User: An arginine on a helix of acylphosphatase, just past a glycine-rich loop, faces acidic side chains of this antibody Fv. What does that site favor in a binder?

Target: MKAKYKITVKGSVQGVGYRYFCYRKAKEYSVKGYAKNNFNGNVDLVVEGEKGLLSDFINDLKIGPANAYVNSVSVEELEFNNEFLDFTIS

Starting Fv: VH: QVQLQQSGPRLVRPSQTLSLTCAISGDSIRGDFVWLSWIRQSPSRGLEWLGRTLWDSSWDNKYAVSVESRITVNPDTSRNQFTLQLNSVTPEDTALYYCARWEIPEDTDIERFYWGQGTLVTVSS VL: QSALTQPASVSGSPGQSITISCTGTSSDVGDMDDVHWYQQHPDKAPKVLLYEVNKRPSGVSSRFSGSKSGNTASLTISGLQAEDQADYHCQSWTSSFVWVFGGGTKLTVL

Predicted starting complex, target first:
């Protein structure tokens, strides 16, 4: 079953390899979408994939790479529309 | 230190193909999250992004709609360079052309930007 | 006919602060969260001044700062100096990650 989420990651998550971590995990779980740095210090994602694999992806986002401090991961479900062909960072 | 060196003709006749080369020293053109772009600048259009290539299991190209029927960006890993080919040029393609490298290094996740020196290309008879 | 609108020119006197705006004018521009600013002196390539709205690369003076409100990003130059006289370009991405530039702003230091 496919799903689409908007994800907000708060913490010390910019300039620490977090977006690259998201990319690596997205390839691991066949997740499509993007990760980008928000002006407010968050990392924002919009993702699509299999719902079970997205759950595993989100669990890994709560940990993050070694130099990150992840304070919270907020998830909002969106209507799946098969928007993405790959996973990018920006 | 990464440097971008451009080469190519400064005069091209209408209907011909404009070809420019951007050679990169100091790092490989093939890397995760390395975007290799061509950008041009004219008084009438300002800065105009033309397209880019990037490596993700294969070379993936994206082009601006305004030129997508005429443009190709070609990476050459063996020479560590990438080229712009713009077919069927007209005088409206007269501009200062830049190559650019945008990267997000894995170790820092801090964006880096590099520009070539620019090549003024005139399209006229 | 850019999806990003900048004033064509701004001016200021040495020591003053000036602000240059960059407003997204179409739904295709996205949310303006990663706007970049470039400084360009005559006969030179553009130089990244700010990235991701307000981040300064190494070597860029703290006199340059950035902010965003809604669909408008702003570059502020404090303590204006003669060498700040240049063209300033904003840049963002469409929702499909195509680069878009503003039309540019010529800053004159009087």
């Amino acid at each position: 079953m496919k799903a689409k989420y908007k994800i907000t990651v708060k913490g010390s998550v910019q300039g620490v390899g977090y977006r690259y971590f998201c990319y690596r995990k997205a390839k691991e779980y066949s997740v499509k979408g993007y990760a980008k740095n928000n002006f407010n210090g968050n990392v924002d994602l919009v993702v699509e994939g299999e719902k079970g694999l997205l759950s595993d992806f989100i669990n890994d986002l709560k940990i993050g790479p070694a130099n990150a401090y992840v304070n919270s991961v907020s998830v909002e479900e969106l209507e799946f529309n098969n928007e993405f062909l790959d996973f990018t960072i920006s | 230190q990464v440097q971008l060196q451009q080469s190519g003709p400064r005069l091209v006749r209408p209907s011909q193909t404009l070809s420019l080369t951007c050679a990169i020293s100091g790092d490989s053109i093939r890397g995760d999250f390395v975007w290799l772009s061509w950008i041009r600048q004219s008084p009438s259009r300002g800065l105009e992004w033309l397209g880019r290539t990037l490596w993700d299991s294969s070379w993936d190209n994206k082009y601006a709609v305004s030129v997508e029927s005429r443009i190709t960006v070609n990476p050459d890993t063996s020479r560590n360079q990438f080229t712009l080919q713009l077919n069927s040029v007209t005088p409206e393609d007269t501009a200062l052309y830049y190559c650019a490298r945008w990267e997000i290094p894995e170790d820092t996740d801090i964006e880096r930007f590099y520009w070539g020196q620019g090549t003024l290309v005139t399209v006229s008879s | 006919q850019s999806a990003l609108t900048q004033p064509a020119s701004v001016s200021g006197s040495p020591g003053q602060s000036i602000t240059i705006s960059c407003t997204g004018t179409s739904s295709d521009v996205g949310d303006m969260d990663d706007v970049h600013w470039y400084q360009q002196h005559p006969d030179k390539a553009p130089k990244v001044l700010l990235y991701e709205v307000n981040k300064r690369p190494s070597g860029v003076s703290s006199r340059f700062s950035g902010s965003k409100s809604g669909n408008t990003a702003s570059l502020t130059i404090s303590g204006l100096q003669a060498e700040d006289q240049a063209d300033y370009h904003c840049q963002s991405w469409t929702s499909s990650f195509v680069w878009v530039f503003g039309g540019g702003t010529k800053l004159t230091v009087l």

Expert: That is the target's Arg19. All structures and binding effects here are computed, not measured. Numbering is sequential along each chain, and residues without a heavy-chain or light-chain label belong to the target. Each mutant is built on and compared with the reference, the best design so far.

User: Is heavy-chain D109Q with light-chain D33K stronger or weaker than the start?

Expert: Weaker, by prediction. Heavy-chain Asp109 salt-bridges Arg19 and hydrogen-bonds to the Gly17 and Arg19 backbone, while light-chain Asp33 bonds to Asn38. The mutant cannot be placed reliably, and losing either acid could be responsible.

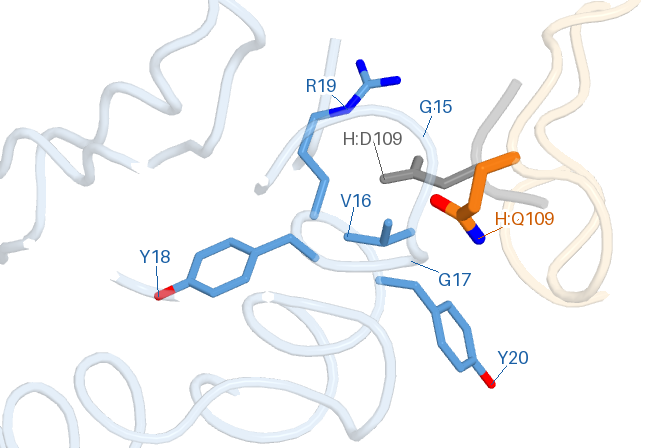
Heavy-chain D109Q near Gly17 and Arg19, with the old side chain gray, the new one orange and target residues blue. Throughout, dashed lines are the polar contacts of just the one model drawn; only those that persist from model to model count as bonds in the text.

User: Say we introduce heavy-chain W35E. Gain, loss or no real change?

Expert: A large predicted loss. The tryptophan only grazes Ile89, which hardly explains it, and the mutant's placement is uncertain. Perhaps the ring supports the antibody's own loops.

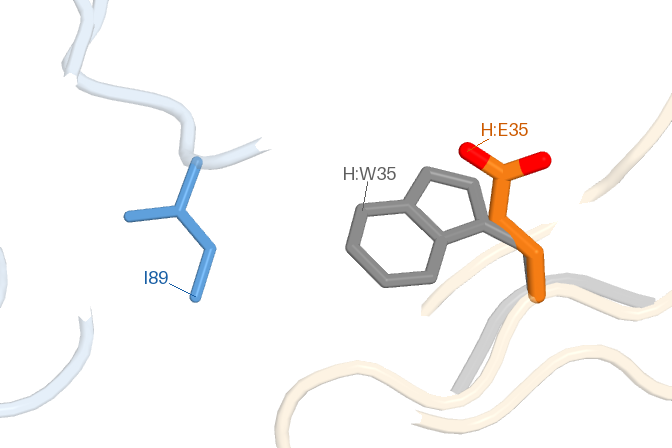
Heavy-chain W35E beside Ile89, overlaid on the reference pose.

User: How does heavy-chain F33M look for binding?

Expert: Poor; predicted binding deteriorates. The phenylalanine nestles against Tyr20, Tyr23 and Ile89. Methionine yields no dependable structure, but a flexible chain plausibly fits those tyrosines less well than a flat ring.

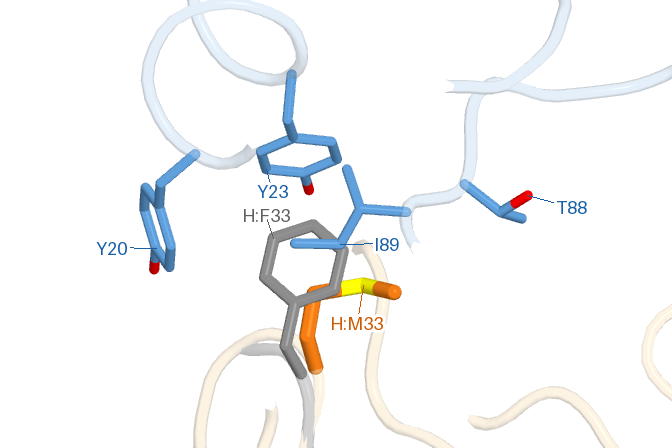
Heavy-chain F33M among Tyr20, Tyr23 and Ile89, overlaid on the reference pose.

User: Is heavy-chain F33R with heavy-chain E106R stronger or weaker?

Expert: Weaker in the model, with no clear binding geometry. The ring is gone, and heavy-chain Glu106, which pairs with Arg24, becomes a positive residue that may repel it. Their effects cannot be separated.

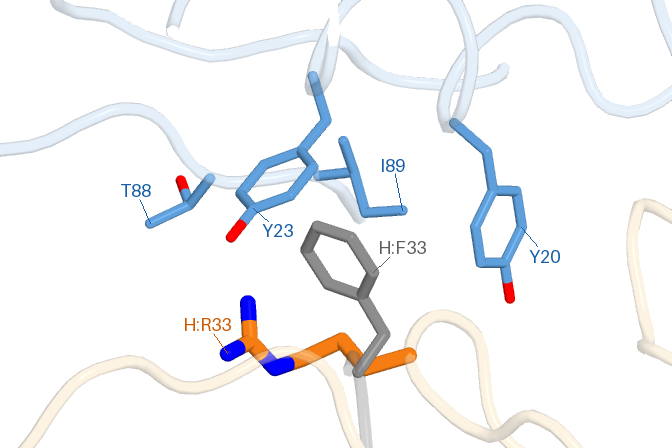
Heavy-chain F33R with Tyr20, Tyr23 and Ile89.

User: Suppose we combine heavy-chain I110N and light-chain K55D. Gain or loss?

Expert: A predicted loss. The isoleucine brushes Gly15, and the lysine hydrogen-bonds to Gln14. A short aspartate might not reach that far, though the new contacts are unresolved.

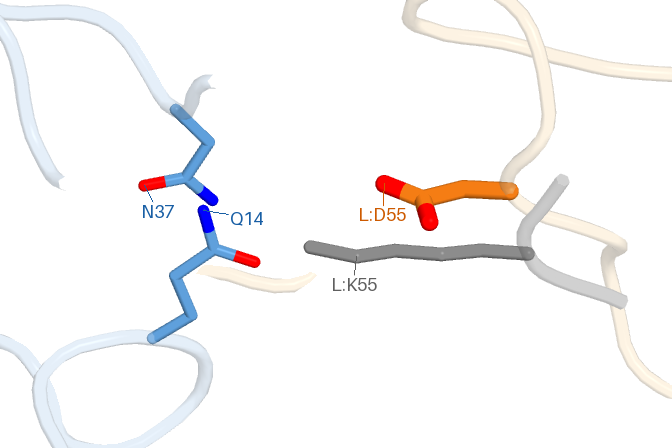
Light-chain K55D near Gln14 and Asn37.

User: How do heavy-chain F33Y and I110F look together?

Expert: Poor; modelled binding declines, and the pose is uncertain. An added hydroxyl by Tyr20 and Tyr23, or added bulk near Gly15, could crowd the interface.

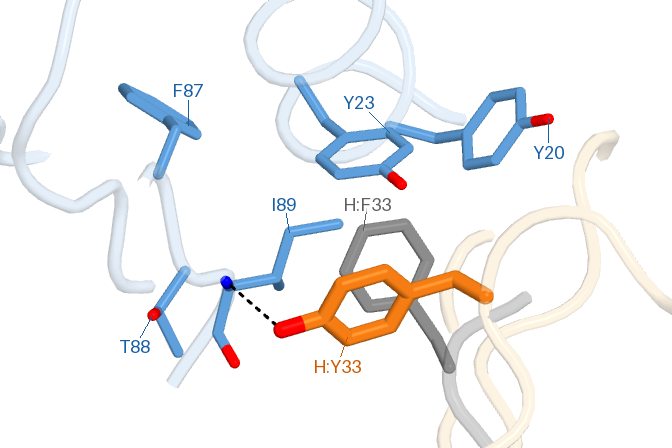
Heavy-chain F33Y with Tyr20, Tyr23 and Ile89.

User: Is heavy-chain D32L stronger or weaker?

Expert: Far stronger by prediction, and it becomes the reference. Aspartate lies against Tyr20 and salt-bridges Arg24. Leucine gives up that bridge, rests on Tyr23 and hydrogen-bonds to Tyr20 through its own backbone. Elsewhere, heavy-chain Asp109 gains bonds to the Gly15 and Val16 backbone, while light-chain Asp31 loses its bridge to Lys36. A nonpolar side chain by the tyrosines may seat the whole heavy chain better.

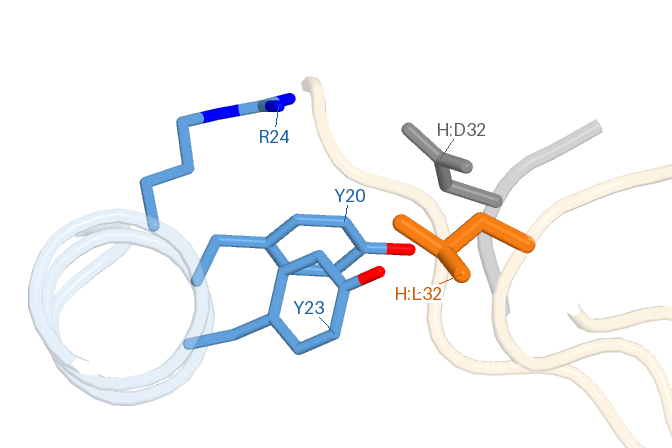
Heavy-chain D32L with Tyr20, Tyr23 and Arg24.

User: Say we add heavy-chain D109Y and light-chain N54S. Gain, loss or neither?

Expert: A large computed loss, with no trustworthy pose. The aspartate bonds to the backbone from Gly15 through Tyr18, a cradle suited to a small anion. The asparagine only skims Phe39, so the tyrosine is the likelier cause, though it is not isolated.

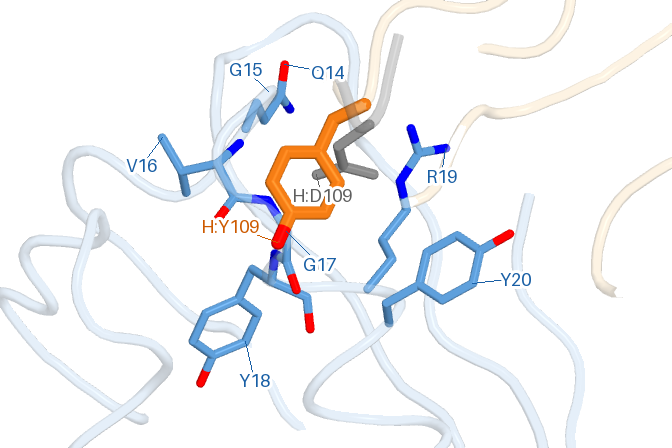
Heavy-chain D109Y by the Gln14 to Tyr20 stretch, overlaid on the reference pose.

User: How do heavy-chain L32V and E106G look?

Expert: Very poor; predicted binding falls sharply. Valine may be too short to reach Tyr23 as leucine does, and glycine cannot replace glutamate's contacts with Tyr20 and Arg24. Without a reliable structure, the cause remains an inference.

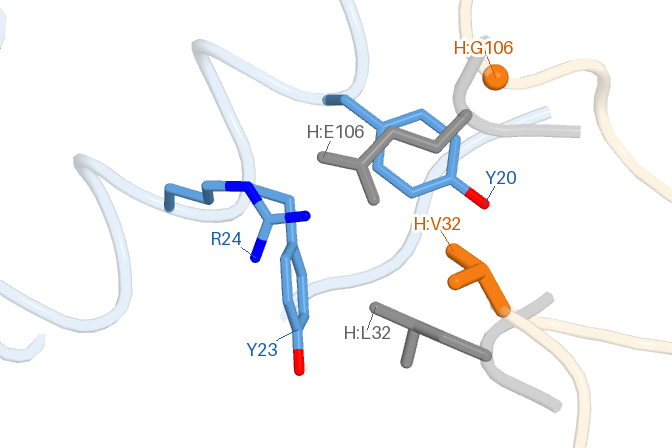
Heavy-chain L32V and E106G near Tyr20, Tyr23 and Arg24, overlaid on the reference pose.

User: Is the mutant with heavy-chain L32D and E111L stronger or weaker?

Expert: Much weaker, as modelled. The restored aspartate contacts Tyr20 but lacks leucine's packing against Tyr23. Heavy-chain Leu111 forfeits a salt bridge to Arg19 and finds no lasting partner, while heavy-chain Ile104 loses contacts too. Undoing the earlier gain could account for much of this.

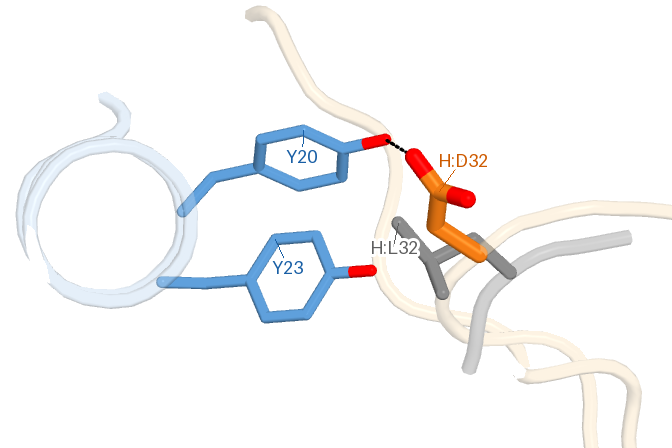
Heavy-chain L32D beside Tyr20 and Tyr23.

User: Suppose we make heavy-chain D109W alone. Gain or loss?

Expert: A large predicted loss. The mutant has no settled placement, but a bulky, neutral ring presumably cannot reproduce aspartate's fit against the loop backbone or its pairing with Arg19.

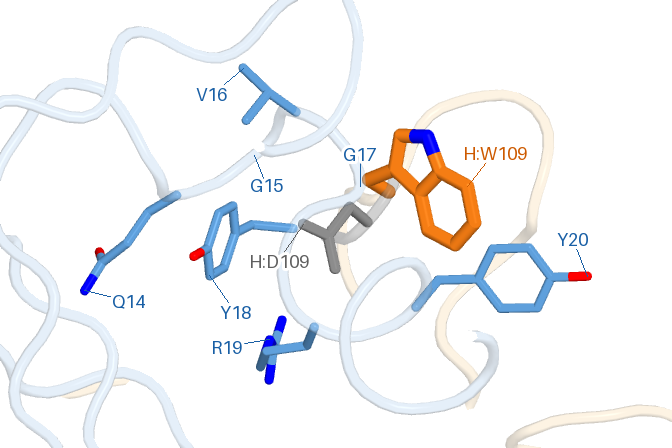
Heavy-chain D109W by the Gln14 to Tyr20 stretch.

User: How does heavy-chain D109W look alongside heavy-chain E106I?

Expert: Very poor again in the prediction, with the geometry unresolved. The acids that pair with Arg19 and Arg24 are both gone, and a nonpolar isoleucine near Tyr20 brings no rescue.

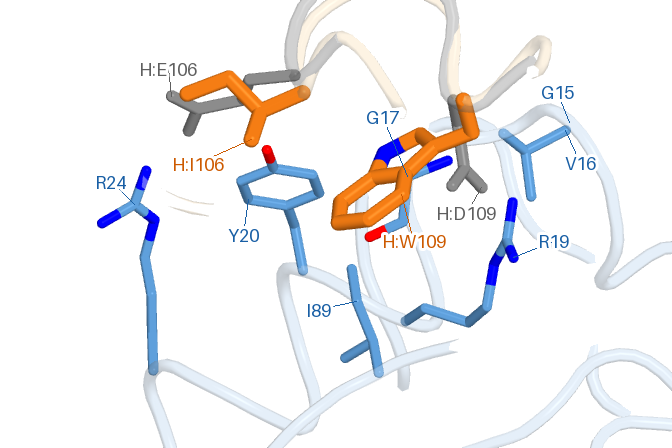
Heavy-chain D109W and E106I near Arg19, Tyr20 and Arg24, overlaid on the reference pose.

User: Is heavy-chain I104M stronger or weaker?

Expert: Predicted weaker. Isoleucine lies against Arg19, Tyr20, Ile89 and Ser90, and its backbone bonds to Tyr20. Methionine keeps only Arg19 and Ile89, suggesting that the branched shape fills this space better.

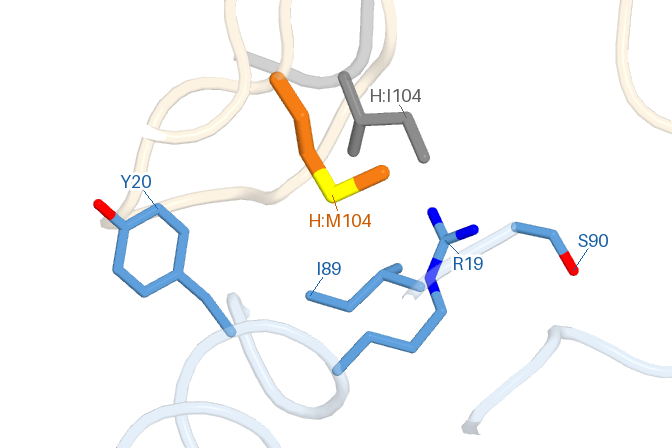
Heavy-chain I104M among Arg19, Tyr20, Ile89 and Ser90.

User: Say we pair heavy-chain L32D and W102K. Gain, loss or no real change?

Expert: No real change is predicted, so the reference stays. Here aspartate keeps leucine's contacts with Tyr20 and Tyr23. The lysine just reaches Ser90, whereas the tryptophan has no consistent contact. It may offset the cost of losing leucine, whose advantage seems to depend on its surroundings.

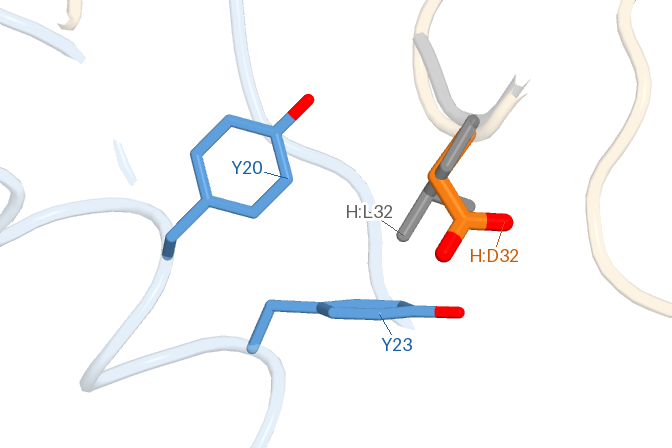
Heavy-chain L32D with Tyr20 and Tyr23.

User: How do heavy-chain L32D and T108D look?

Expert: Very poor; computed binding drops steeply, leaving no credible pose. The leucine on Tyr23 is removed, and a threonine at the edge of Gly15 becomes another acid in an already acidic antibody loop. Both may contribute.

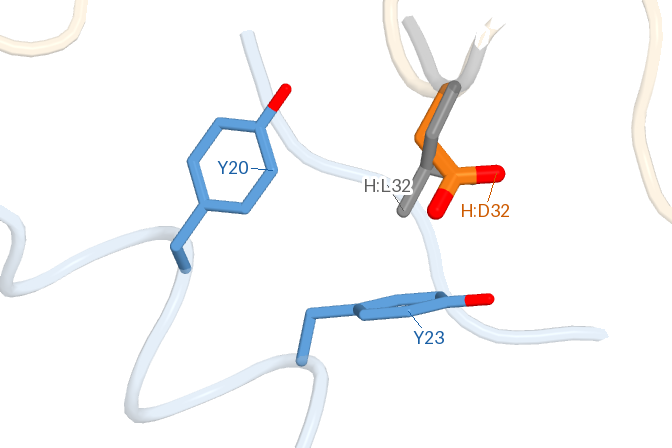
Heavy-chain L32D near Tyr20 and Tyr23, overlaid on the reference pose.

User: Is the mutant with heavy-chain L32F and D56S stronger or weaker?

Expert: Weaker, by prediction. Phenylalanine only brushes Tyr20 and Tyr23, losing leucine's packing and backbone bond, perhaps because it is too large. Serine removes a negative charge near Asp86, but any relief is not enough.

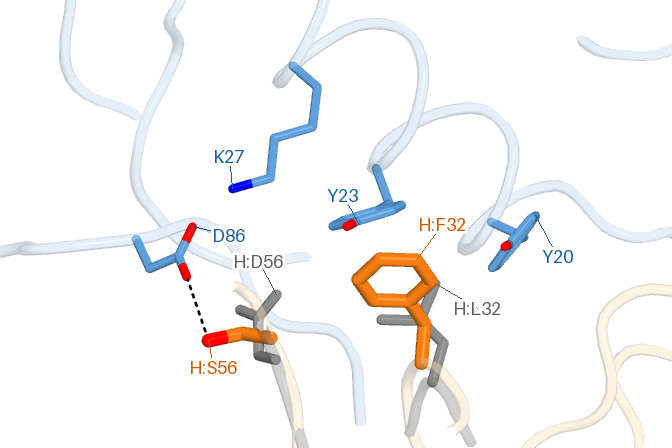
Heavy-chain L32F and D56S with Tyr20, Tyr23, Lys27 and Asp86.

User: Suppose we introduce heavy-chain E111W and light-chain F97Q. Gain or loss?

Expert: A predicted gain, and both carry forward into the reference. Tryptophan trades glutamate's salt bridge with Arg19 for packing against Ser90. Glutamine lightly meets Asp86 and Thr88, where phenylalanine has no stable contact, and light-chain Asp33 gains a hydrogen bond to Asn38. Better coverage of the target's last strand may help, but neither mutation can be credited alone.

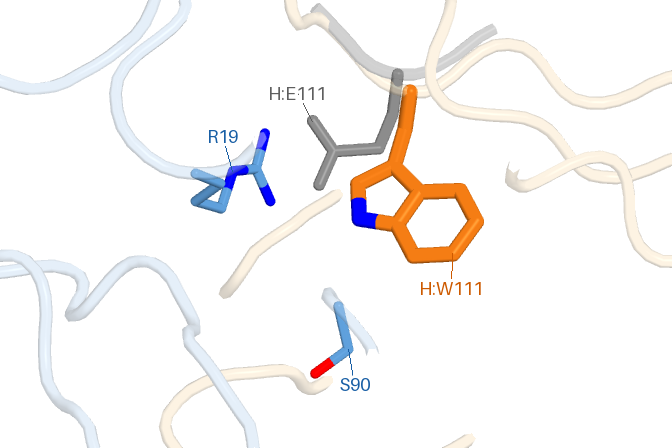
Heavy-chain E111W with Arg19 and Ser90.

User: How does heavy-chain T108D look by itself?

Expert: Poor; modelled binding weakens. Threonine grazes Gly15, and aspartate only skims Gly15 through Gly17. Neighboring heavy-chain Asp109 loses its hold on Gly15 and engages Arg19 more, so the extra acid may nudge it out of place.

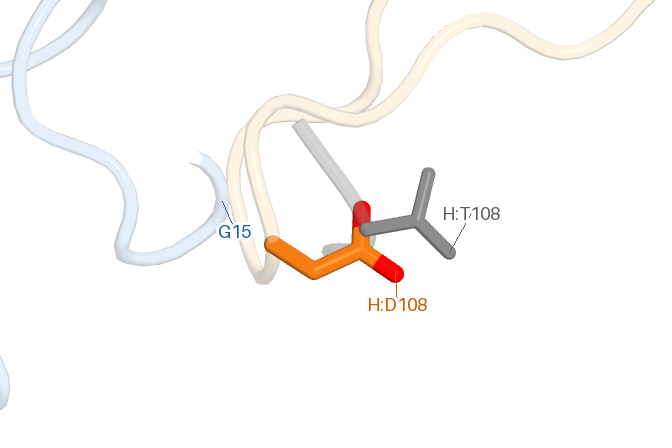
Heavy-chain T108D beside Gly15.

User: Which design ranks best overall?

Expert: The one with heavy-chain D32L, heavy-chain E111W and light-chain F97Q. It is predicted to bind far better than the start, with a confidently modelled interface.

Its sequence: VH: QVQLQQSGPRLVRPSQTLSLTCAISGDSIRGLFVWLSWIRQSPSRGLEWLGRTLWDSSWDNKYAVSVESRITVNPDTSRNQFTLQLNSVTPEDTALYYCARWEIPEDTDIWRFYWGQGTLVTVSS VL: QSALTQPASVSGSPGQSITISCTGTSSDVGDMDDVHWYQQHPDKAPKVLLYEVNKRPSGVSSRFSGSKSGNTASLTISGLQAEDQADYHCQSWTSSQVWVFGGGTKLTVL

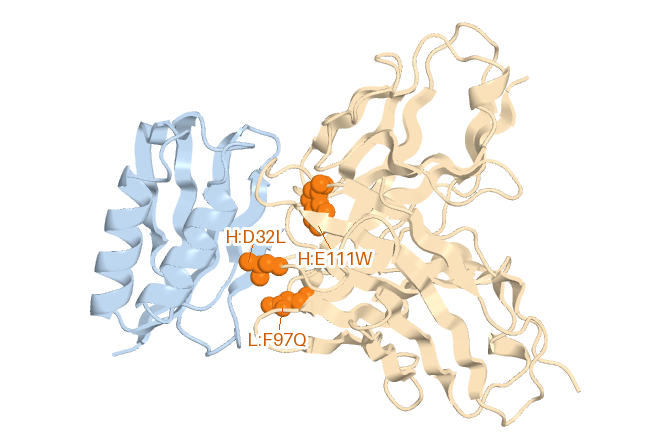
The final complex, with the target pale blue, the binder pale orange and side chains that differ from the start as orange spheres.

User: So what does this target want from a binder?

Expert: The predictions favor a small acid, heavy-chain Asp109, against the Gly15 to Gly17 backbone and Arg19. Around Tyr20, Tyr23 and Ile89 they favor nonpolar side chains of particular shapes: heavy-chain Leu32, aromatic heavy-chain Phe33 and Trp35, and branched heavy-chain Ile104. Heavy-chain Trp111 on Ser90 and light-chain Gln97 are favored as a pair.

The model also retains heavy-chain Glu106 against Arg24, light-chain Asp33 against Asn38 and light-chain Lys55 against Gln14, though none is mutated alone. Salt bridges from heavy-chain Asp56 to Lys27 and light-chain Glu52 to Arg19 add to that polar rim.

In the heavy chain, the predictions argue against bulk at position 109, an acid at 108 or 35, and methionine at 33 or 104. Not every salt bridge needs preserving: both predicted improvements give one up and gain packing.